# Nanobody designs against a TXK-like tyrosine-protein kinase

The target was a TXK-like tyrosine-protein kinase from Euteleostomi, possibly a single domain of it.

Target sequence: MTRYVLDNQYTSSMGSRFPVKWSPPEVLHFNKFSNKSDVWSFGMLMWEVFSEGKTPFENRSNLEVVEEVTQGGRLYRPHRASAHIYNIMYRCWHERPHGRPSFSELLQIIRLITEEETDT

Starting nanobody, numbered sequentially along the chain: QVQLVESGGGLVQAGDSLRLSCAASGRLSSILYFGWFRQAPGKERERVASINARTGSTDYADSVKGRFTISRDNAKRTLYLQMNTLKPEDTAVYYCAASDYRLKRYWGQGTQVTVSS

Structure prediction before any mutation:
């Protein structure tokens, strides 16, 4: 569990600091965890890596993030990410879990990108 | 500050259809998601369907996809669950639910649906 030190963080019925900024809508609203909610969080990790460690939704409160994400708002493309890399992380943030790639699909996509980088 | 009241449950035969309603009252403008959940005896409460109050996007549990449809009538402040081709395994207490921008959850009292073979 990532530790949060924020005064506007929800204390949910679970009584712990919840990683709101890394969570998909179905987890935020109804605690519906799945492999596809993990895919969303993987997309957030990709964004952090290509942002050289920036915090997602920097300067936004957790309440603002809940509203923004629920309305379809998403993180911008990091300068270090190509359009192709950004498309991958963006697909991880599809509102509906079944619309997100599986980890198997993500692995295939990443392998193809790696092969393209070395093949020419 | 949000109240949800379900109706429309009952005893039906396998293959029948049933429509559940949920009357919502209170401060609905703060609600971001509505949903239907169900709980069979001895089992955990599970999500059946949800609808995004901001975008209208819907999602369904695999077990009901293609048979159940969630919808809203904003003017009547009512959430619906149309249940077609009912099966004995759909037998449960069905709950209307809502989640607001602070992630506070509101639940109805539940309505029993019993599907006999």
């Amino acid at each position: 569990m990532t530790r949060y030190v924020l005064d506007n963080q929800y204390t949910s019925s679970m009584g712990s600091r919840f990683p709101v900024k890394w969570s998909p809508p179905e987890v935020l609203h109804f605690n519906k965890f799945s492999n596809k909610s993990d895919v969303w969080s993987f997309g957030m990790l990709m964004w952090e890596v290509f942002s050289e460690g920036k915090t997602p939704f920097e300067n936004r409160s957790n309440l603002e993030v809940v509203e923004e994400v629920t309305q379809g708002g998403r993180l911008y493309r990091p300068h270090r990410a190509s359009a192709h890399i950004y498309n991958i992380m963006y697909r991880c943030w599809h509102e509906r879990p079944h619309g997100r790639p599986s980890f198997s699909e993500l692995l295939q996509i990443i392998r193809l990108i790696t092969e393209e980088e070395t093949d020419t | 500050q949000v109240q949800l009241v379900e109706s429309g449950g009952g005893l039906v035969q396998a293959g029948d259809s049933l429509r559940l309603s949920c009357a919502a009252s209170g401060r609905l403008s703060s609600i971001l998601y509505f949903g239907w959940f169900r709980q069979a005896p001895g089992k955990e409460r599970e999500r059946v369907a949800s609808i995004n109050a901001r975008t209208g996007s819907t999602d369904y549990a695999d077990s009901v996809k293609g048979r159940f449809t969630i919808s809203r009538d904003n003017a009547k402040r009512t959430l619906y669950l149309q249940m077609n081709t009912l099966k004995p395994e759909d037998t449960a207490v069905y709950y209307c639910a809502a989640s607001d921008y602070r992630l506070k959850r509101y639940w109805g009292q539940g309505t029993q649906v019993t599907v006999s073979s």

All structures and outcomes described here were computed, and none was verified in the laboratory.

## Design 1: R102L

The starting nanobody served as the first reference, the best design so far. Its CDR3 residue R102, which rested against target L63, was changed to leucine. The modelled interaction got weaker, and the change was dropped. No reliable pose emerged. Leucine would seem a natural partner for another leucine, so the original contact did not explain the loss.

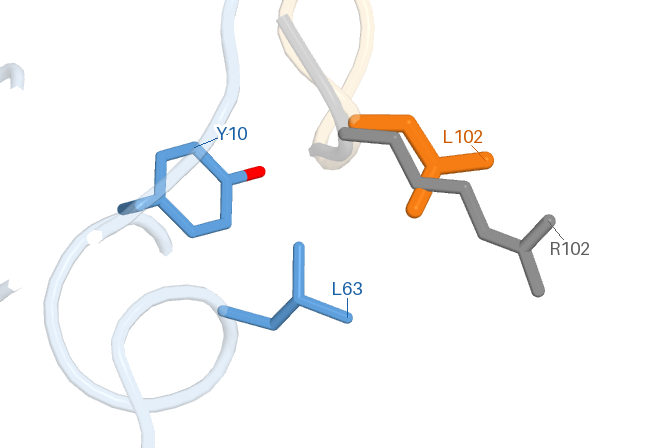
R102L near target Y10 and L63, with the old side chain in gray, the new one in orange and target residues in blue. Dashes in these pictures mark polar contacts in a single prediction; the text follows the consensus of the predictions, so the two can differ.

## Design 2: D59F

In the binder's CDR2, phenylalanine replaced D59, which only grazed target R96, P97 and H98. This was predicted to destabilize the complex severely, so the reference stood. The nanobody could not be placed with confidence, perhaps because a large aromatic ring did not fit this mostly polar edge of the site.

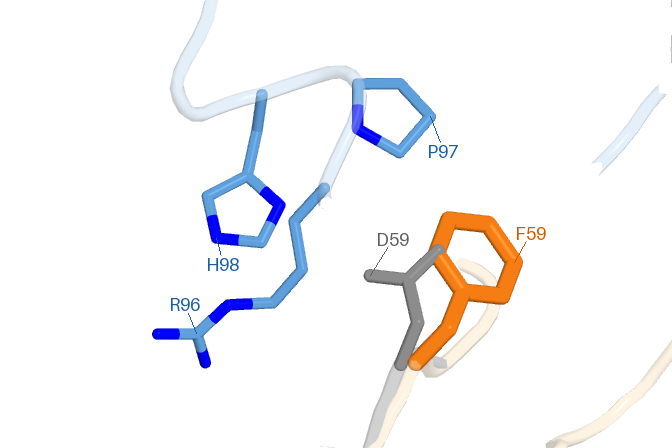
D59F laid onto the reference pose, beside target R96, P97 and H98.

## Design 3: T58D

Binder T58, a CDR2 residue in faint contact with target R96, became aspartate. The change was predicted to stabilize the complex, and this design became the reference. D58 formed a salt bridge with target R96 and also hydrogen-bonded to it through the backbone. Pairing opposite charges probably outweighed the loss, elsewhere, of packing between binder L103 and target Y10.

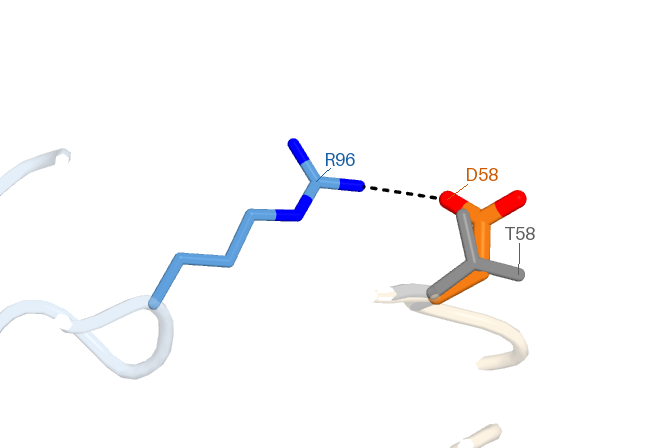
T58D with target R96.

## Design 4: S57E and L103S

Binder S57, hydrogen-bonded to target E95 and R96, became glutamate, while L103 in CDR3, which lay against target L28, H29 and V66, became serine. The modelled interaction got much weaker, and neither change was kept. There was no dependable pose to inspect. The glutamate may have been repelled by target E95, or serine may have left a hydrophobic patch uncovered, but the effects could not be separated.

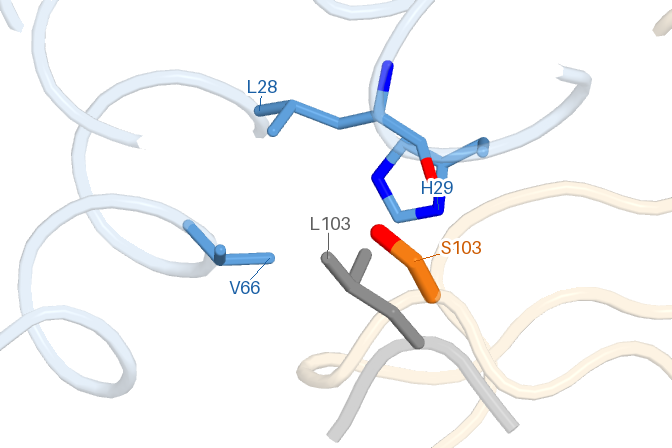
L103S superimposed on the reference pose, with target L28, H29 and V66.

## Design 5: Y101S and R105E

Two CDR3 residues changed together. Binder Y101, which brushed target L63 and V66, became serine. Binder R105, which hydrogen-bonded to target N31 and to the backbone of L28 and H29, became glutamate. The modelled interaction got stronger, and both changes entered the reference.

S101 packed against target E67 and hydrogen-bonded to it, while E105 formed a salt bridge with target R3 and leaned on F30. The pose also shifted: binder R47 met target K32, binder T55 hydrogen-bonded to target E95, and binder A97 reached target F30, while binder L103 left target H29. The gain could have come from either side chain or from the rearrangement as a whole.

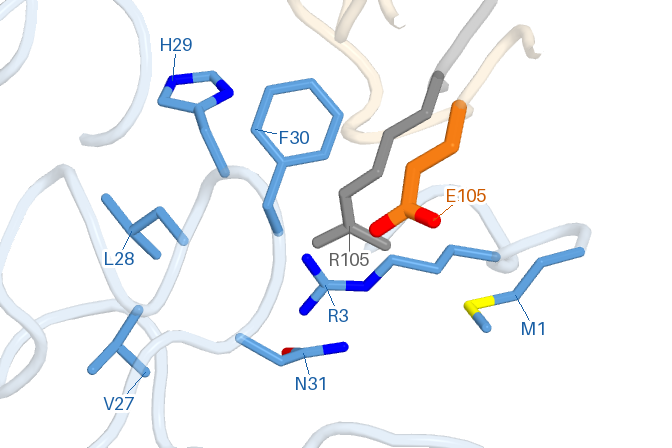
R105E among target residues including R3, L28, H29, F30 and N31.

## Design 6: T55N and L103I

Asparagine replaced binder T55, which touched target Q71 and hydrogen-bonded to E95, and isoleucine replaced binder L103, which sat against target L28 and V66. The pair was predicted to destabilize the complex and was set aside.

N55 kept the bond to target E95 but lost Q71, and I103 kept target L28 but lost V66. Binder R54 gained a salt bridge with target E67, while binder E105 lost its bridge with target R3. Poorer packing at either changed position was a plausible cause.

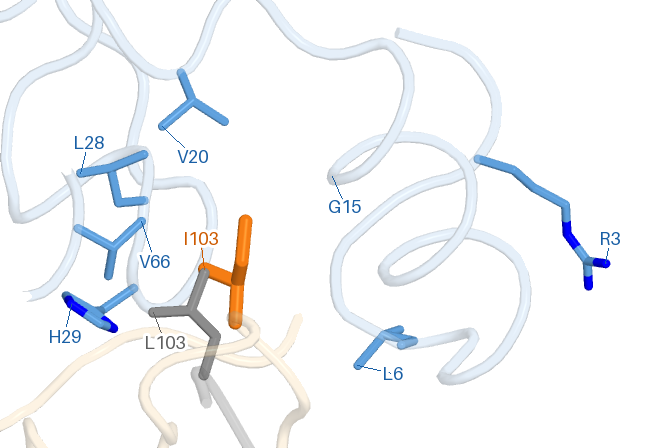
L103I with nearby target residues, including L6, L28, H29 and V66.

## Design 7: Y33R and G35R

Arginine went into two CDR1 positions. Binder Y33 had packed against target P25, H29 and T70 and hydrogen-bonded to E95, and binder G35 had scarcely reached target F30. A far weaker modelled interaction left the reference unchanged. No convincing pose was found. Two long, charged side chains may have been hard to bury near target H29 and F30, especially where glycine had taken so little room.

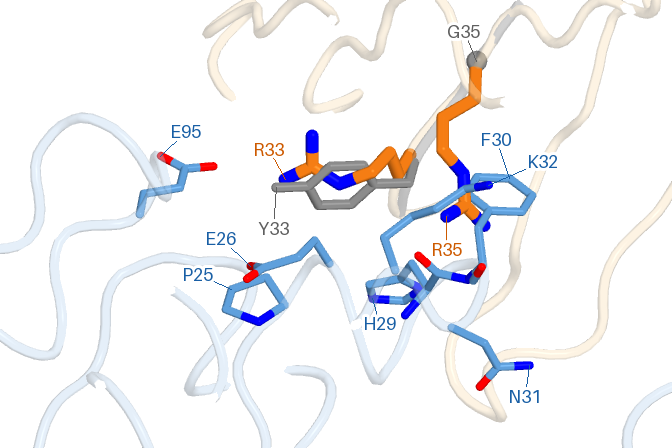
Y33R and G35R laid onto the reference pose, near target P25, H29, F30 and E95.

## Design 8: S57D and L103E

Binder S57, which contacted target E95 and hydrogen-bonded to R96, became aspartate, and binder L103, on target L28 and V66, became glutamate. The prediction was a large destabilization of the complex, and both changes were discarded. The pose was uncertain. As in design 4, an acid near target E95 came together with a polar residue at a hydrophobic patch, and either could have been responsible.

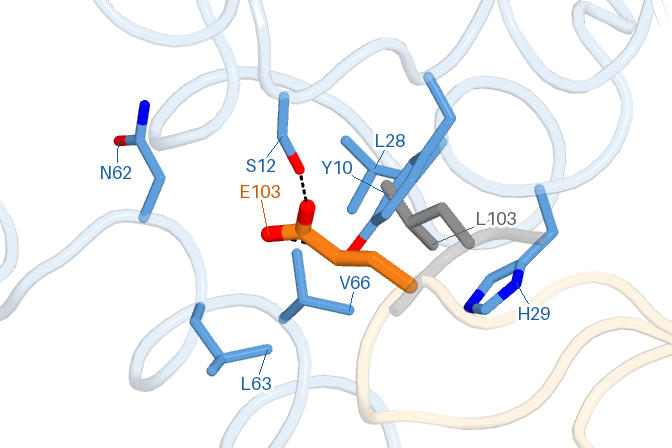
L103E amid target residues including L28, H29, L63 and V66.

## Design 9: S99N

In CDR3, binder S99 hydrogen-bonded to target H29 and nestled against H29 and F30. With asparagine in its place, the modelled interaction got much weaker, so serine stayed.

N99 bonded to the backbone of target H29 and still packed against that residue, but lost F30. Binder A97 also left target F30, which binder R47 and S50 now touched instead. R47 gave up target K32, and binder E105 lost its salt bridge with target R3. Even a modestly larger side chain appeared to disturb the packing around target F30.

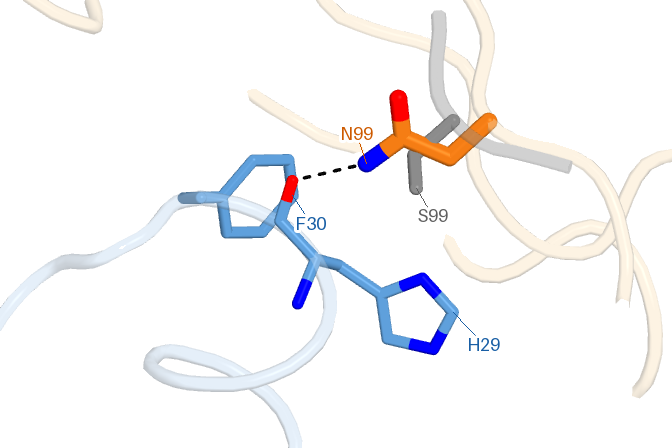
S99N beside target H29 and F30.

## Design 10: L103T

Binder L103, in contact with target L28 and V66, was changed on its own to threonine. This was predicted to destabilize the complex, and leucine was retained. T103 touched the same target residues, although the salt bridge from binder E105 to target R3 disappeared. The shorter, more polar side chain probably covered the hydrophobic patch less well.

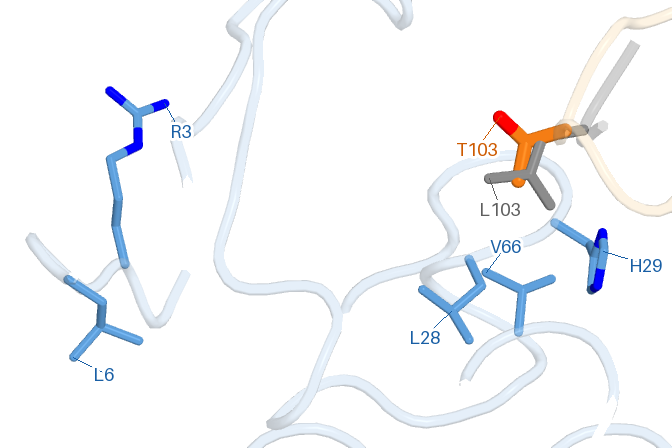
L103T with target R3, L6, L28, H29 and V66.

## Design 11: S99V

Valine replaced binder S99, removing the hydroxyl from a residue that hydrogen-bonded to target H29 and lay against H29 and F30. The modelled interaction weakened sharply, and the reference held. The binder had no well-defined placement. A branched side chain unable to hydrogen-bond was probably a poor match for a tight spot beside the histidine.

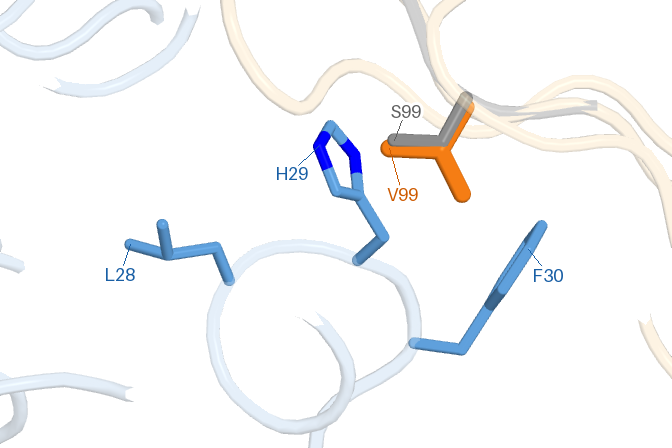
S99V overlaid on the reference pose, with target L28, H29 and F30.

## Design 12: N52S and S101Y

Binder N52, which hydrogen-bonded to the target's T70 backbone and both bonded to and packed against E95, became serine. Binder S101, bonded to target E67, reverted to tyrosine. Together they were predicted to destabilize the complex greatly, and neither was adopted. No trustworthy pose resulted. Serine may have been too short to span target T70 and E95, and tyrosine too bulky beside E67, but neither change was tested alone.

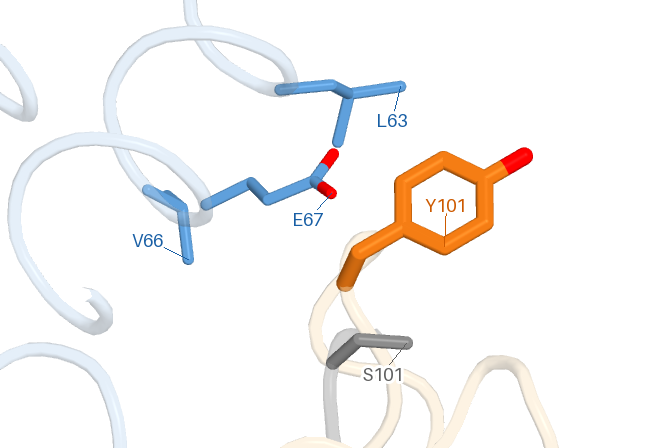
S101Y near target L63, V66 and E67.

## Design 13: D59T

Binder D59, which in this reference hydrogen-bonded to target H98, became threonine. The modelled interaction stayed about as strong as before, and the reference kept aspartate. T59 made no persistent target contact, and the links from binder R47 to target K32 and from binder E105 to target R3 also vanished. This suggested that these contacts contributed little, and that losing the R3 salt bridge did not by itself explain designs 6, 9 and 10.

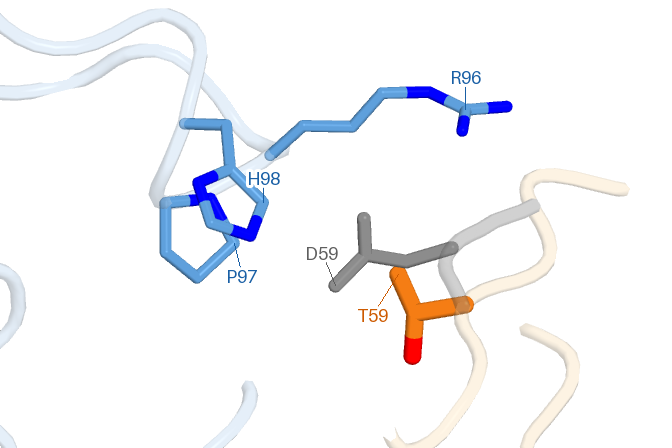
D59T alongside target R96, P97 and H98.

## Design 14: A97E

At the base of CDR3, binder A97 rested on target F30 and was changed to glutamate. The complex was predicted to be far less stable, so alanine remained. The pose could not be established. A longer, charged side chain probably crowded the phenylalanine ring and would have been costly to bury against it.

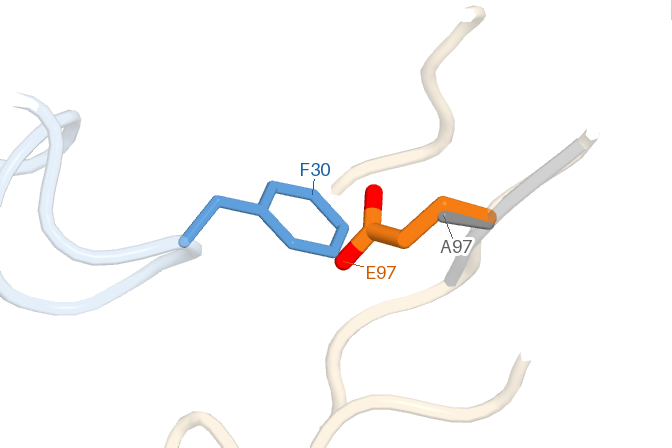
A97E laid onto the reference pose, next to target F30.

## Design 15: S57T and S101N

Threonine replaced binder S57, which touched target E95 and hydrogen-bonded to R96. Asparagine replaced binder S101, which packed against and bonded to target E67. The modelled interaction got stronger, making this design the reference.

T57 hydrogen-bonded to target E95 and packed against both E95 and R96, while N101 kept the bond to target E67 without the packing. Threonine's extra methyl group may have improved the fit, though the credit could not be assigned to one change.

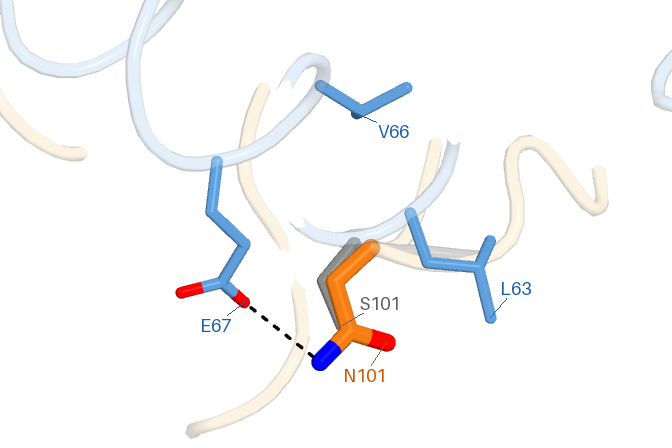
S101N with target L63, V66 and E67.

## Design 16: D59S and S99P

Binder D59, now only skimming target P97 and H98, became serine, and binder S99, still engaged with target H29 and F30, became proline. The modelled interaction was far weaker, and both changes were rejected. The pose was unreliable. Proline was the likelier cause, since it removes the hydroxyl and constrains the backbone, and position 59 had tolerated threonine, but this design did not isolate it.

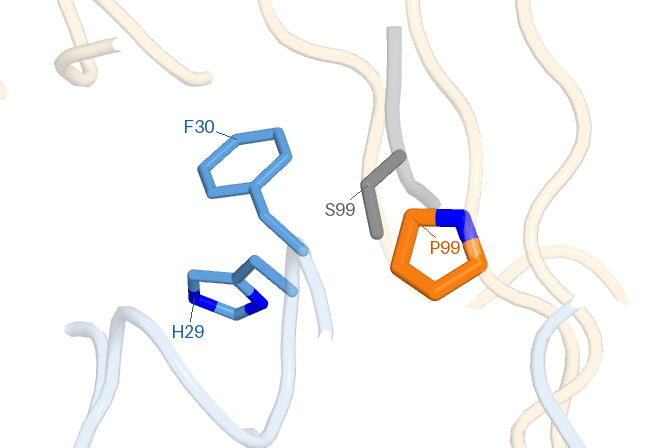
S99P next to target H29 and F30.

## Design 17: N101W

Binder N101, hydrogen-bonded to target E67, was changed to tryptophan. This was predicted to destabilize the complex heavily, and asparagine stayed in the reference. W101 lay against target L63 and made no bond to E67. Along with the designs that exchanged tyrosine and serine here, this suggested that a compact polar residue suited the position better than a large ring.

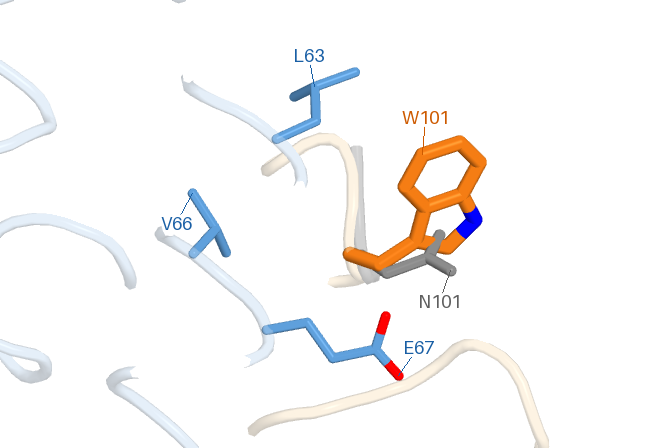
N101W beside target L63, V66 and E67.

## Design 18: Y33M

In CDR1, binder Y33, which at this stage packed against target P25, H29 and T70, became methionine. The change was predicted to stabilize the complex and was carried into the reference. M33 kept target H29, gave up P25 and T70, and gained F30. A flexible, nonpolar side chain may have fitted the adjacent histidine and phenylalanine more closely than a rigid ring could.

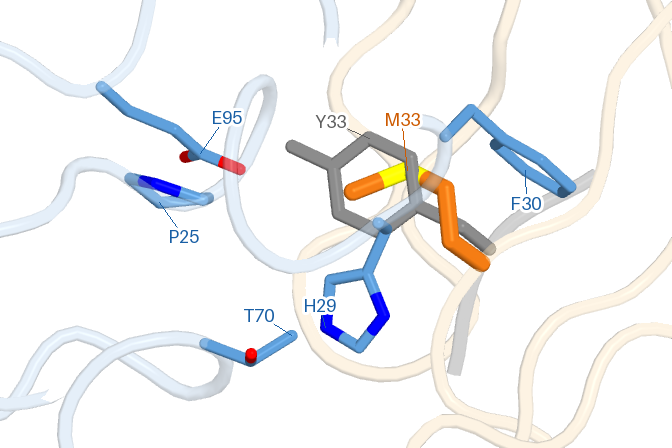
Y33M with target P25, H29, F30, T70 and E95.

## Design 19: R54S and S99D

Binder R54, which formed a salt bridge with target E67 and touched Q71, became serine. Binder S99, against target H29 and F30, became aspartate. The modelled interaction got much weaker, leaving the reference as it was. No credible pose was obtained. The missing salt bridge, a charge buried beside target F30, or both could have accounted for the loss.

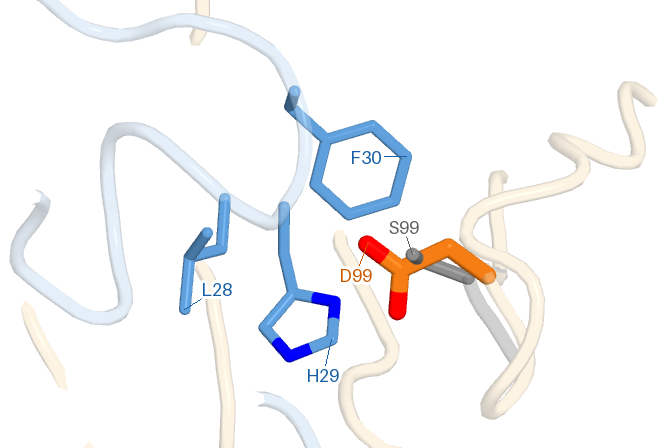
S99D superimposed on the reference pose, near target L28, H29 and F30.

## The final design and what the predictions favored

Design 18 was the best overall, carrying Y33M, S57T, T58D, Y101N and R105E relative to the start. Its modelled interaction was much stronger than that of the starting nanobody, and its interface was predicted with confidence.

Final sequence: QVQLVESGGGLVQAGDSLRLSCAASGRLSSILMFGWFRQAPGKERERVASINARTGTDDYADSVKGRFTISRDNAKRTLYLQMNTLKPEDTAVYYCAASDNRLKEYWGQGTQVTVSS

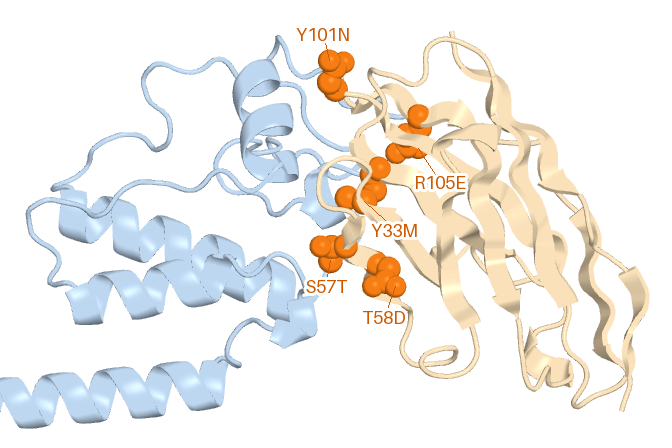
The whole final complex, with the target in pale blue, the binder in pale orange and the side chains that differ from the start as orange spheres.

The predictions favored a close, largely uncharged fit around target H29 and F30. Binder L32, M33 and A97 supplied nonpolar packing there, helped by framework F37 and W107. Position 99 called for serine, small and able to hydrogen-bond, since every design that replaced it fared far worse. Leucine was preferred at binder 103, where it covered target L6, L28, H29 and V66, and arginine did better than leucine at 102, beside target L63.

In CDR2, the predictions favored polar partners: binder N52, T55 and T57 hydrogen-bonding to target E95, binder D58 pairing with target R96, and binder R54 pairing with target E67. Of these, only D58 was supported by a change made alone. A compact polar residue was favored at binder 101, and glutamate was accommodated at 105 against target F30, although their earlier bonds to target E67 and R3 were not among the final contacts.

The changes to avoid, on these predictions, were large aromatic rings at binder 59 or 101, glutamate at 97, any of the tested replacements at 99, and polar side chains at 103. Acids at 57 and arginines at 33 and 35 also looked unfavorable, with the caution that they appeared only in paired changes.